The target is a DUF2241 domain-containing protein: MAGIKELDQLLASMHPALIDGDWVFCTVSGALSEYIALNPRATFQEEEGMTLLVSKSAADQAGLNYEGVYKQITLTVHSSLDAVGLTAAVANKLADNGISANVIAAYYHDHIFVQAEKAEPALAALQEFVQG

The starting binder is a nanobody of 117 residues: QLQLVESGGGLVQAGGSMRLSCAASGSIIAALMGWHRQAPGKQRELVAAIVGSNEKYDDSVKGRFTISRDNTKNTVYLQMNSLKVEDTAVYYCARSVHVDDTRYDYWGQGTQVTVSS

A model of the two together, with the target as the first chain:
């Protein structure tokens, strides 16, 4: 009971922010040290290669392949306890609006990457939590 | 201060081949390395770039030019085959360690490539 009311208060205070810039997901082979010049926003090592989340400009200059261009929405809420249920609520809200989300849970904030053409609808959908 | 020294340019007949070298005074493994060229009266344009194992080529040179590097020698190469008169230019080696700044950190002095018909 308390967790649901705390989640509602957390959602109302999260203040989603659409961040300038265009981002792409790429995969490369080799070590992270070889790709530092691309200033990746995030990396993830997989068996098939290393995922690089980089600016579209960096990917284009480097000749990297990608599918789709993404925008970043940052959730300004902090705290690990305050994150209980937050990701699920965000993912469900976006899914109800037909929007696929790529969530990166970073040290201070969760960051959501959505296809660029859906960025404004995604922001509006998340803002419904704050208004209500 | 990092230095980039190009070599290997000169005069070559159309249809011929040439290999340019760019020796760096420090490590290139973490950098995006590129070859640019500037023809008389034209702006400098990208020819090829390499970062990690990824290569990028201008459309005008695809299939004819190959960029490569030897990280143990801190050297970048540009192998140029099937040369055309329009490939005549000064070729510059460049390095960037922060691509989002839209600037290369360092440029070489350039090496002239002249392709005669």
């Amino acid at each position: 009971m308390a967790g649901i009311k705390e989640l509602d208060q957390l959602l109302a205070s999260m203040h989603p922010a659409l961040i300038d810039g265009d981002w792409v997901f790429c995969t490369v082979s080799g070590a992270l040290s070889e790709y530092i010049a691309l200033n990746p926003r995030a990396t993830f090592q997989e068996e098939e290669g290393m995922t690089l989340l980089v600016s579209k400009s960096a990917a284009d200059q480097a000749g990297l392949n990608y599918e789709g261009v993404y925008k970043q929405i940052t959730l300004t809420v902090h705290s690990s306890l305050d994150a209980v249920g937050l990701t699920a609520a965000v993912a469900n809200k976006l899914a109800d609006n037909g929007i696929s989300a790529n969530v990166i849970a970073a040290y201070y904030h969760d960051h959501i990457f959505v296809q660029a053409e859906k960025a404004e609808p995604a922001l509006a959908a998340l803002q419904e939590f704050v208004q209500g | 201060q990092l230095q980039l020294v190009e070599s290997g340019g000169g005069l070559v007949q159309a249809g011929g081949s040439m290999r340019l070298s760019c020796a760096a005074s420090g490590s290139i493994i973490a950098a995006l390395m590129g070859w640019h060229r500037q023809a008389p009266g034209k702006q400098r344009e990208l020819v090829a770039a390499i970062v990690g194992s990824n290569e990028k080529y201008d459309d005008s040179v695809k299939g004819r030019f190959t960029i490569s590097r030897d990280n143990t020698k801190n050297t970048v190469y540009l192998q140029m085959n099937s040369l055309k008169v329009e490939d005549t230019a000064v070729y510059y080696c460049a390095r960037s360690v922060h691509v989002d700044d839209t600037r290369y950190d360092y440029w070489g002095q350039g090496t002239q490539v002249t392709v005669s018909s």

The site centres on two helical stretches of the target, S33 to L38 and S57 to A62. They offer nonpolar surface at Y35, A37, L38, A58 and A62, with polar partners nearby in S29, N39 and S55. Residues are numbered sequentially along each chain, not by an antibody scheme. All structures and effects on binding described here are inferred by computation rather than observed. Each mutant is compared with the reference, the best design so far, which is initially the starting binder.

The first mutant combines V51I in CDR2 with V97Y and D105T in CDR3. According to the model, the combination likely enhances binding. I51 rests against target Y35, L38 and A62 as valine does, but brings an extra carbon to this nonpolar patch. Position 97 still only grazes target I36 and A37, and position 105 has no lasting contact in either form. Elsewhere, binder N54 gains a hydrogen bond to target Y35 as the S53 side chain loses its own, and binder L32 and V99 gain contacts with target Q61. This comparison cannot apportion the credit, and all three mutations enter the reference.

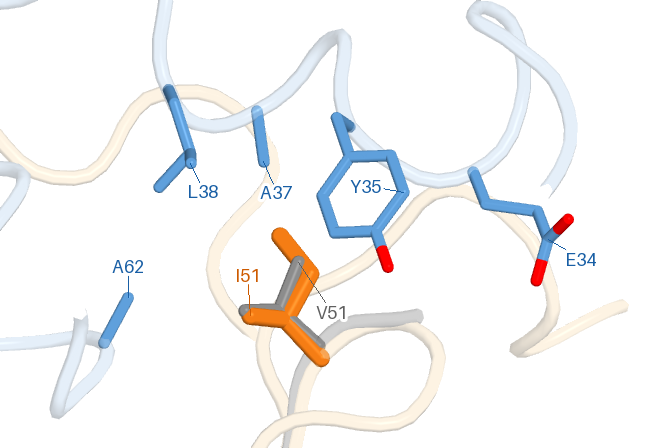
V51I beside target Y35, L38 and A62, with the old side chain in gray, the new one in orange and target residues in blue. Throughout, dashed lines are the polar contacts of just the one model drawn; only those that persist from model to model count as bonds in the text.

The K56R mutant is predicted to engage the target about as strongly as the reference does. Both long, basic side chains hydrogen-bond to the backbone of target D60 and lie against Q61 and G63. Arginine adds packing against D60, apparently to little effect, and the reference keeps K56.

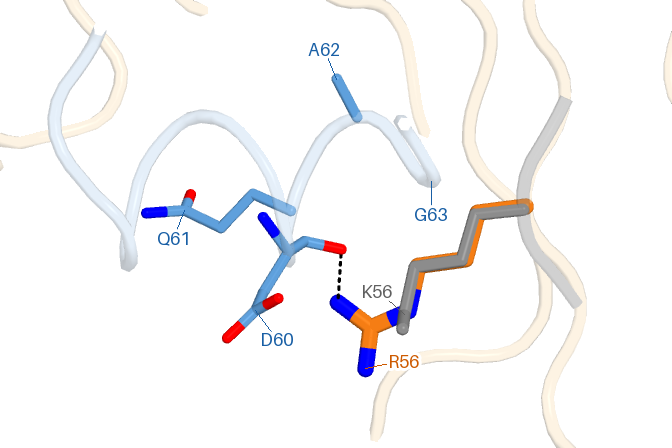
K56R beside target D60, Q61 and G63.

After I29R, Y97M and V99N, the binder likely binds much more loosely. In the reference, I29 and Y97 only brush the target, whereas V99 sits among target A37, L38, A58 and Q61 and hydrogen-bonds through its backbone to A37 and Q61. The mutant cannot be placed reliably. A polar amide in valine's largely nonpolar seat is a plausible cause, although the other mutations may contribute.

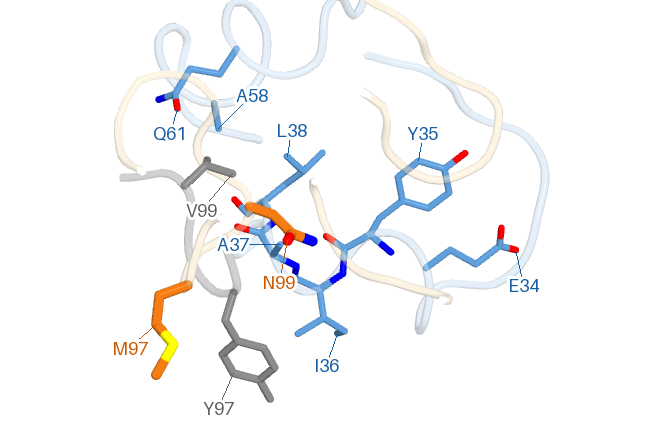
V99N and Y97M laid onto the reference pose, near target I36, A37, L38, A58 and Q61.

The affinity of the H98L mutant is estimated to be higher than that of the reference. Histidine at this CDR3 position both touches and hydrogen-bonds to target N39. Leucine keeps only the packing, and binder L32 also loses its contact with target Q61, so the contacts alone do not explain the gain. One possibility is that histidine's hydrogen bond does not repay the cost of stripping water from its ring. L98 is carried forward.

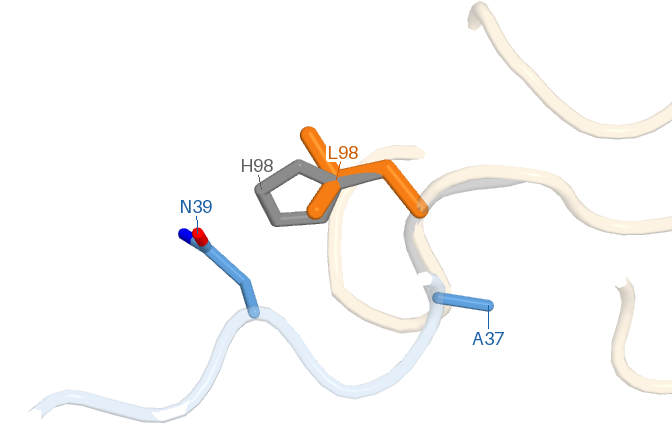
H98L beside target A37 and N39.

From what the model says, S53Y likely diminishes binding greatly. This CDR2 serine hydrogen-bonds to target S29 through its side chain and to Y35 through its backbone. With tyrosine, no dependable complex emerges. The ring probably needs more room than is available, and it holds its hydroxyl much farther from the backbone.

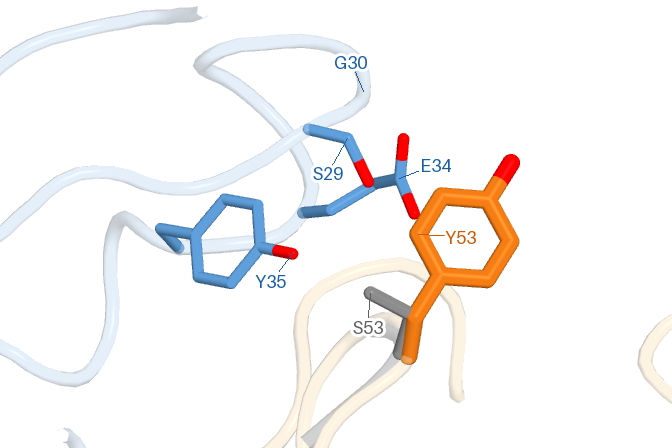
S53Y laid onto the reference pose, near target S29, E34 and Y35.

The S53T mutant is expected to engage the target far less strongly than the reference does. Threonine retains a hydroxyl that could in principle reach target S29, yet the model finds no convincing way to dock it. Taken with the tyrosine result, this suggests a fit beside target S29 and Y35 so close that even an added methyl group disturbs it. S53 stays.

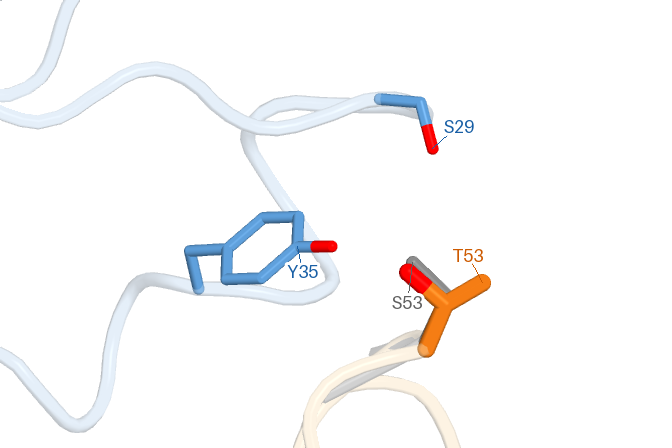
S53T laid onto the reference pose, near target S29 and Y35.

After V99Y, the binder likely binds far more loosely. Tyrosine leaves valine's seat and merely skims target N39. Binder L98 takes over the backbone hydrogen bond with target A37, while binder D100 loses its hydrogen bonds to target S55 and S57. CDR3 appears to slip by one residue, perhaps because the ring cannot fit where valine does.

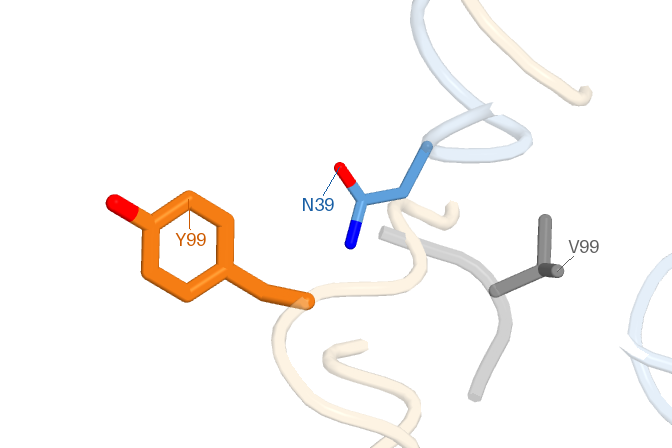
V99Y near target N39, with the reference binder laid onto the new pose.

The affinity of the S96W mutant is estimated to be much lower than that of the reference. Serine at this CDR3 position scarcely reaches target A37, whereas tryptophan forms a hydrogen bond to target Q61. However, binder L98 shifts from target N39 to A37 and L38, and CDR2 loses the hydrogen bonds from S53 to target Y35 and from K56 to target D60. The bulky ring seems to gain its contact by displacing others.

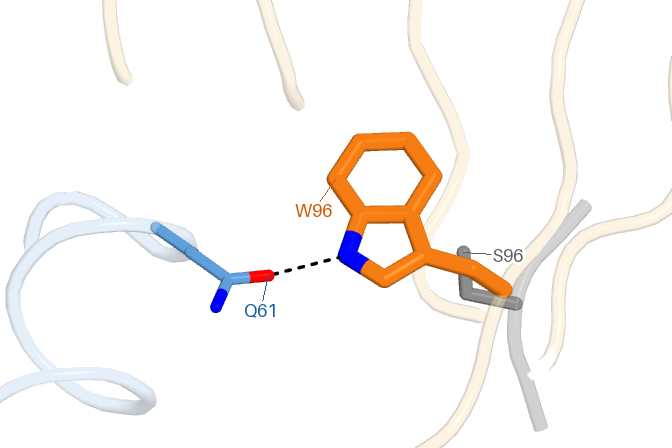
S96W beside target Q61.

By the model's account, S96D likely weakens binding severely. No trustworthy bound arrangement is found, and serine's faint contact with target A37 does not explain so large a loss. Since aspartate and tryptophan both fare poorly, a small, neutral residue may be needed here to support the shape of CDR3. The reference retains S96.

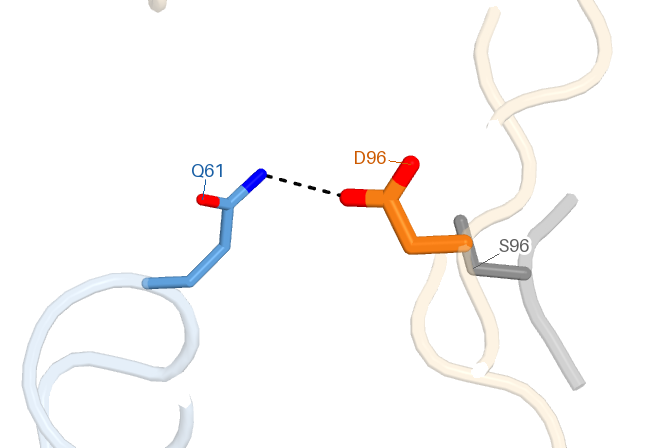
S96D with target Q61.

The I51V mutant is predicted to engage the target far less strongly than the reference does. Isoleucine lies against target Y35, L38 and A62, but with valine the binder shifts and position 51 has no stable partner. The hydrogen bonds from binder S53 to target S29 and from binder N54 to target Y35 also disappear. Isoleucine's extra carbon may help hold CDR2 in place. Valine does reach the same patch in the starting binder, however, so its effect probably depends on the surrounding sequence.

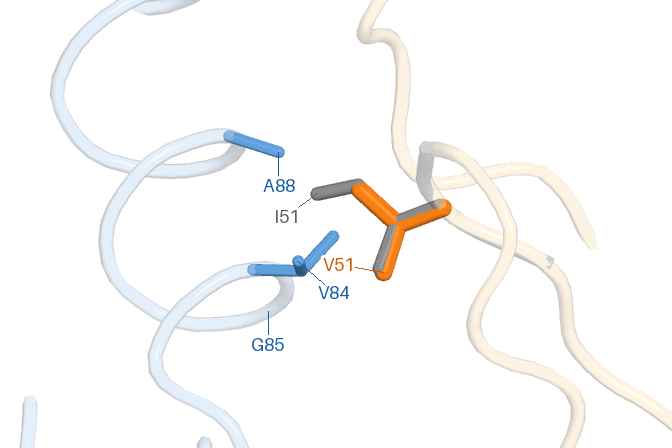
I51V near target V84, G85 and A88, with the reference binder laid onto the new pose.

After I51G, G52K and N54E, the binder likely holds the target much more loosely. Its placement becomes uncertain, and any of these CDR2 mutations could be responsible. I51G removes a packing side chain, G52K adds bulk close to target E34 and Y35, and N54E puts a charge on a residue that hydrogen-bonds to target Y35 and touches L64. None is kept.

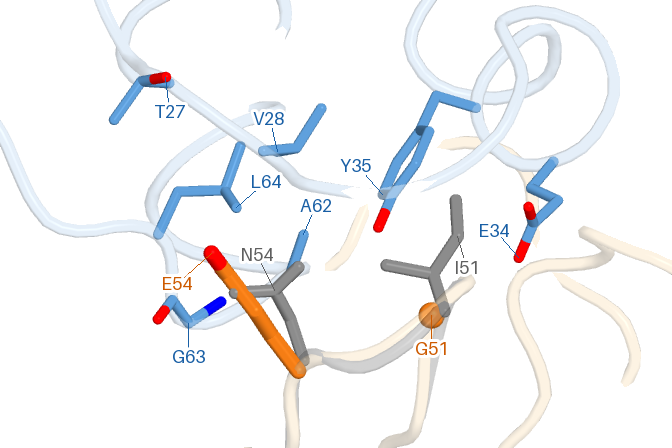
N54E and I51G laid onto the reference pose, near target Y35, A62 and L64.

The affinity of the A30G mutant is estimated to exceed that of the reference. In the reference, this CDR1 alanine only brushes target S33, E34 and A37. Glycine forms a hydrogen bond between its backbone and that of A37, as alanine does in the starting binder. Binder L32 regains target Q61 and the S53 side chain regains target Y35, although binder I51 loses target A62 and binder D100 loses a hydrogen bond to Q61. Removing the methyl group plausibly lets the loop settle closer. G30 joins the reference.

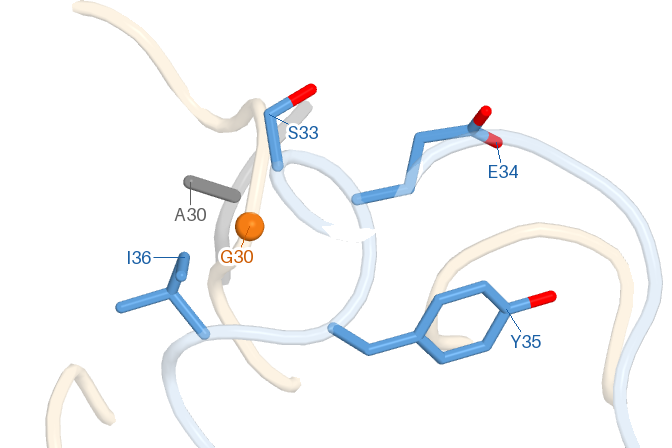
A30G beside target S33, E34, Y35 and I36.

The model indicates that V99D likely diminishes binding sharply. Aspartate hydrogen-bonds to target N39 instead of sitting among A37, L38, A58 and Q61. As with V99Y, binder L98 takes over the backbone bond with target A37, and binder D100 loses target S55. A charged residue and a bulky one thus produce a similar slip, suggesting that this seat selects for both compactness and nonpolar character.

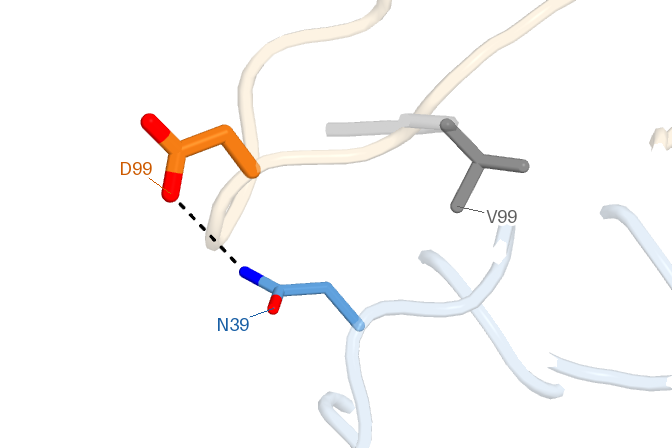
V99D near target N39, with the reference binder laid onto the new pose.

The G30M mutant is computed to engage the target much less strongly than the reference does. Glycine bonds to the backbone of target A37, whereas methionine leaves the binder without a well-defined position. The predicted order of glycine, then alanine, then methionine is consistent with a close approach that leaves little space for a side chain.

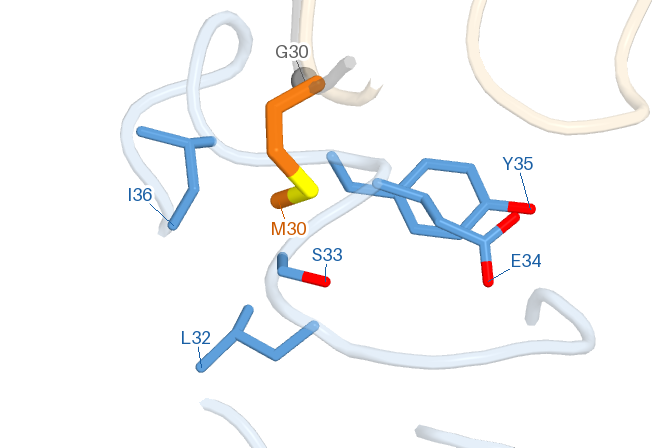
G30M laid onto the reference pose, near target S33, E34, Y35 and I36.

After L32I, I51R and S96G, the binder likely binds far less tightly. In the reference, L32 of CDR1 lies against target Q61 and A62, I51 covers target Y35 and L38, and S96 grazes target A37. The mutant yields no reliable complex. Arginine seems ill suited to the nonpolar patch, but altered branching at 32 or added flexibility at 96 could also matter.

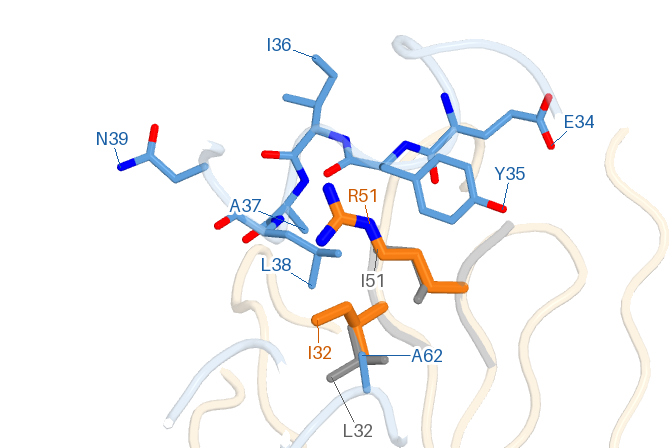
I51R and L32I laid onto the reference pose, near target Y35, L38 and A62.

With G30A, L32R and V99R together, affinity is estimated to be far below that of the reference. No credible docking remains to compare with the old contacts. The mutant restores the methyl group near target A37 and puts long, charged side chains at two positions that pack around target Q61. Crowding and burial of charge are reasonable explanations, though the individual effects cannot be separated. The reference is unchanged.

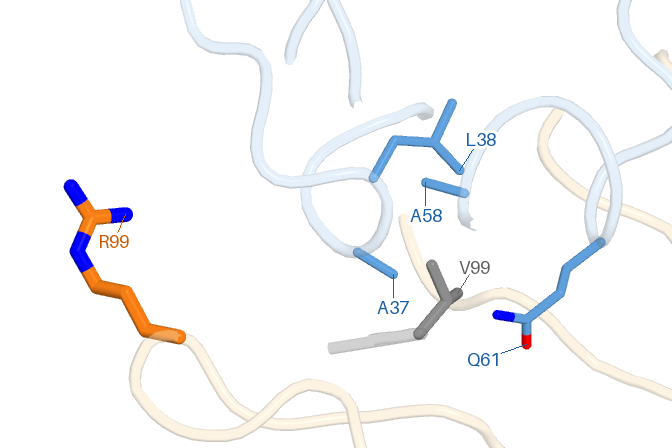
V99R laid onto the reference pose, near target A37, L38, A58 and Q61.

The best design overall carries A30G, V51I, V97Y, H98L and D105T. It is predicted to bind far better than the starting binder, and its interface is modelled with confidence.

Its sequence is: QLQLVESGGGLVQAGGSMRLSCAASGSIIGALMGWHRQAPGKQRELVAAIIGSNEKYDDSVKGRFTISRDNTKNTVYLQMNSLKVEDTAVYYCARSYLVDDTRYTYWGQGTQVTVSS

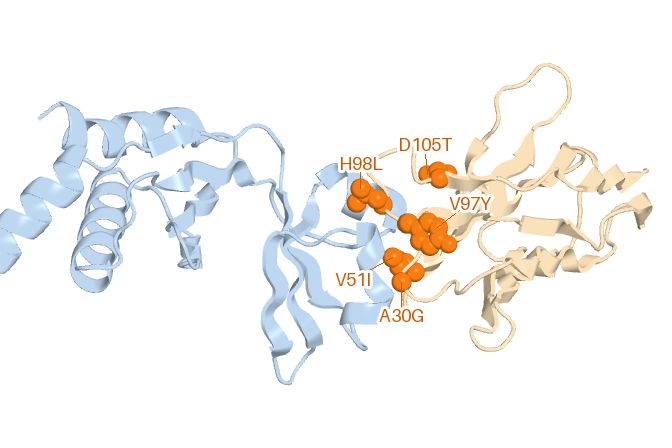
The final complex, with the target in pale blue, the binder in pale orange and side chains that differ from the start as orange spheres.

Against this target, the predictions favor closely fitted aliphatic side chains supported by backbone hydrogen bonds. Binder position 99 is best served by valine, seated among target A37, L38, A58 and Q61, and position 51 by isoleucine against target Y35 and L38. Glycine is preferred at 30, where the backbone meets target A37, and leucine is preferred to histidine at 98. Serine is favored at 53, bonding to target S29 and Y35, and at 96, despite little direct contact. Binder L32, N54, K56 and D100 complete the interface, although only K56 is tested alone, with arginine serving about equally well.

The predictions disfavor added bulk at 30, 53, 96 and 99, an acidic residue at 96 or 99, and a shorter side chain at 51. They also caution against trusting a mutation because it looks conservative or adds a hydrogen bond, since the favored designs are those that keep all three loops seated together.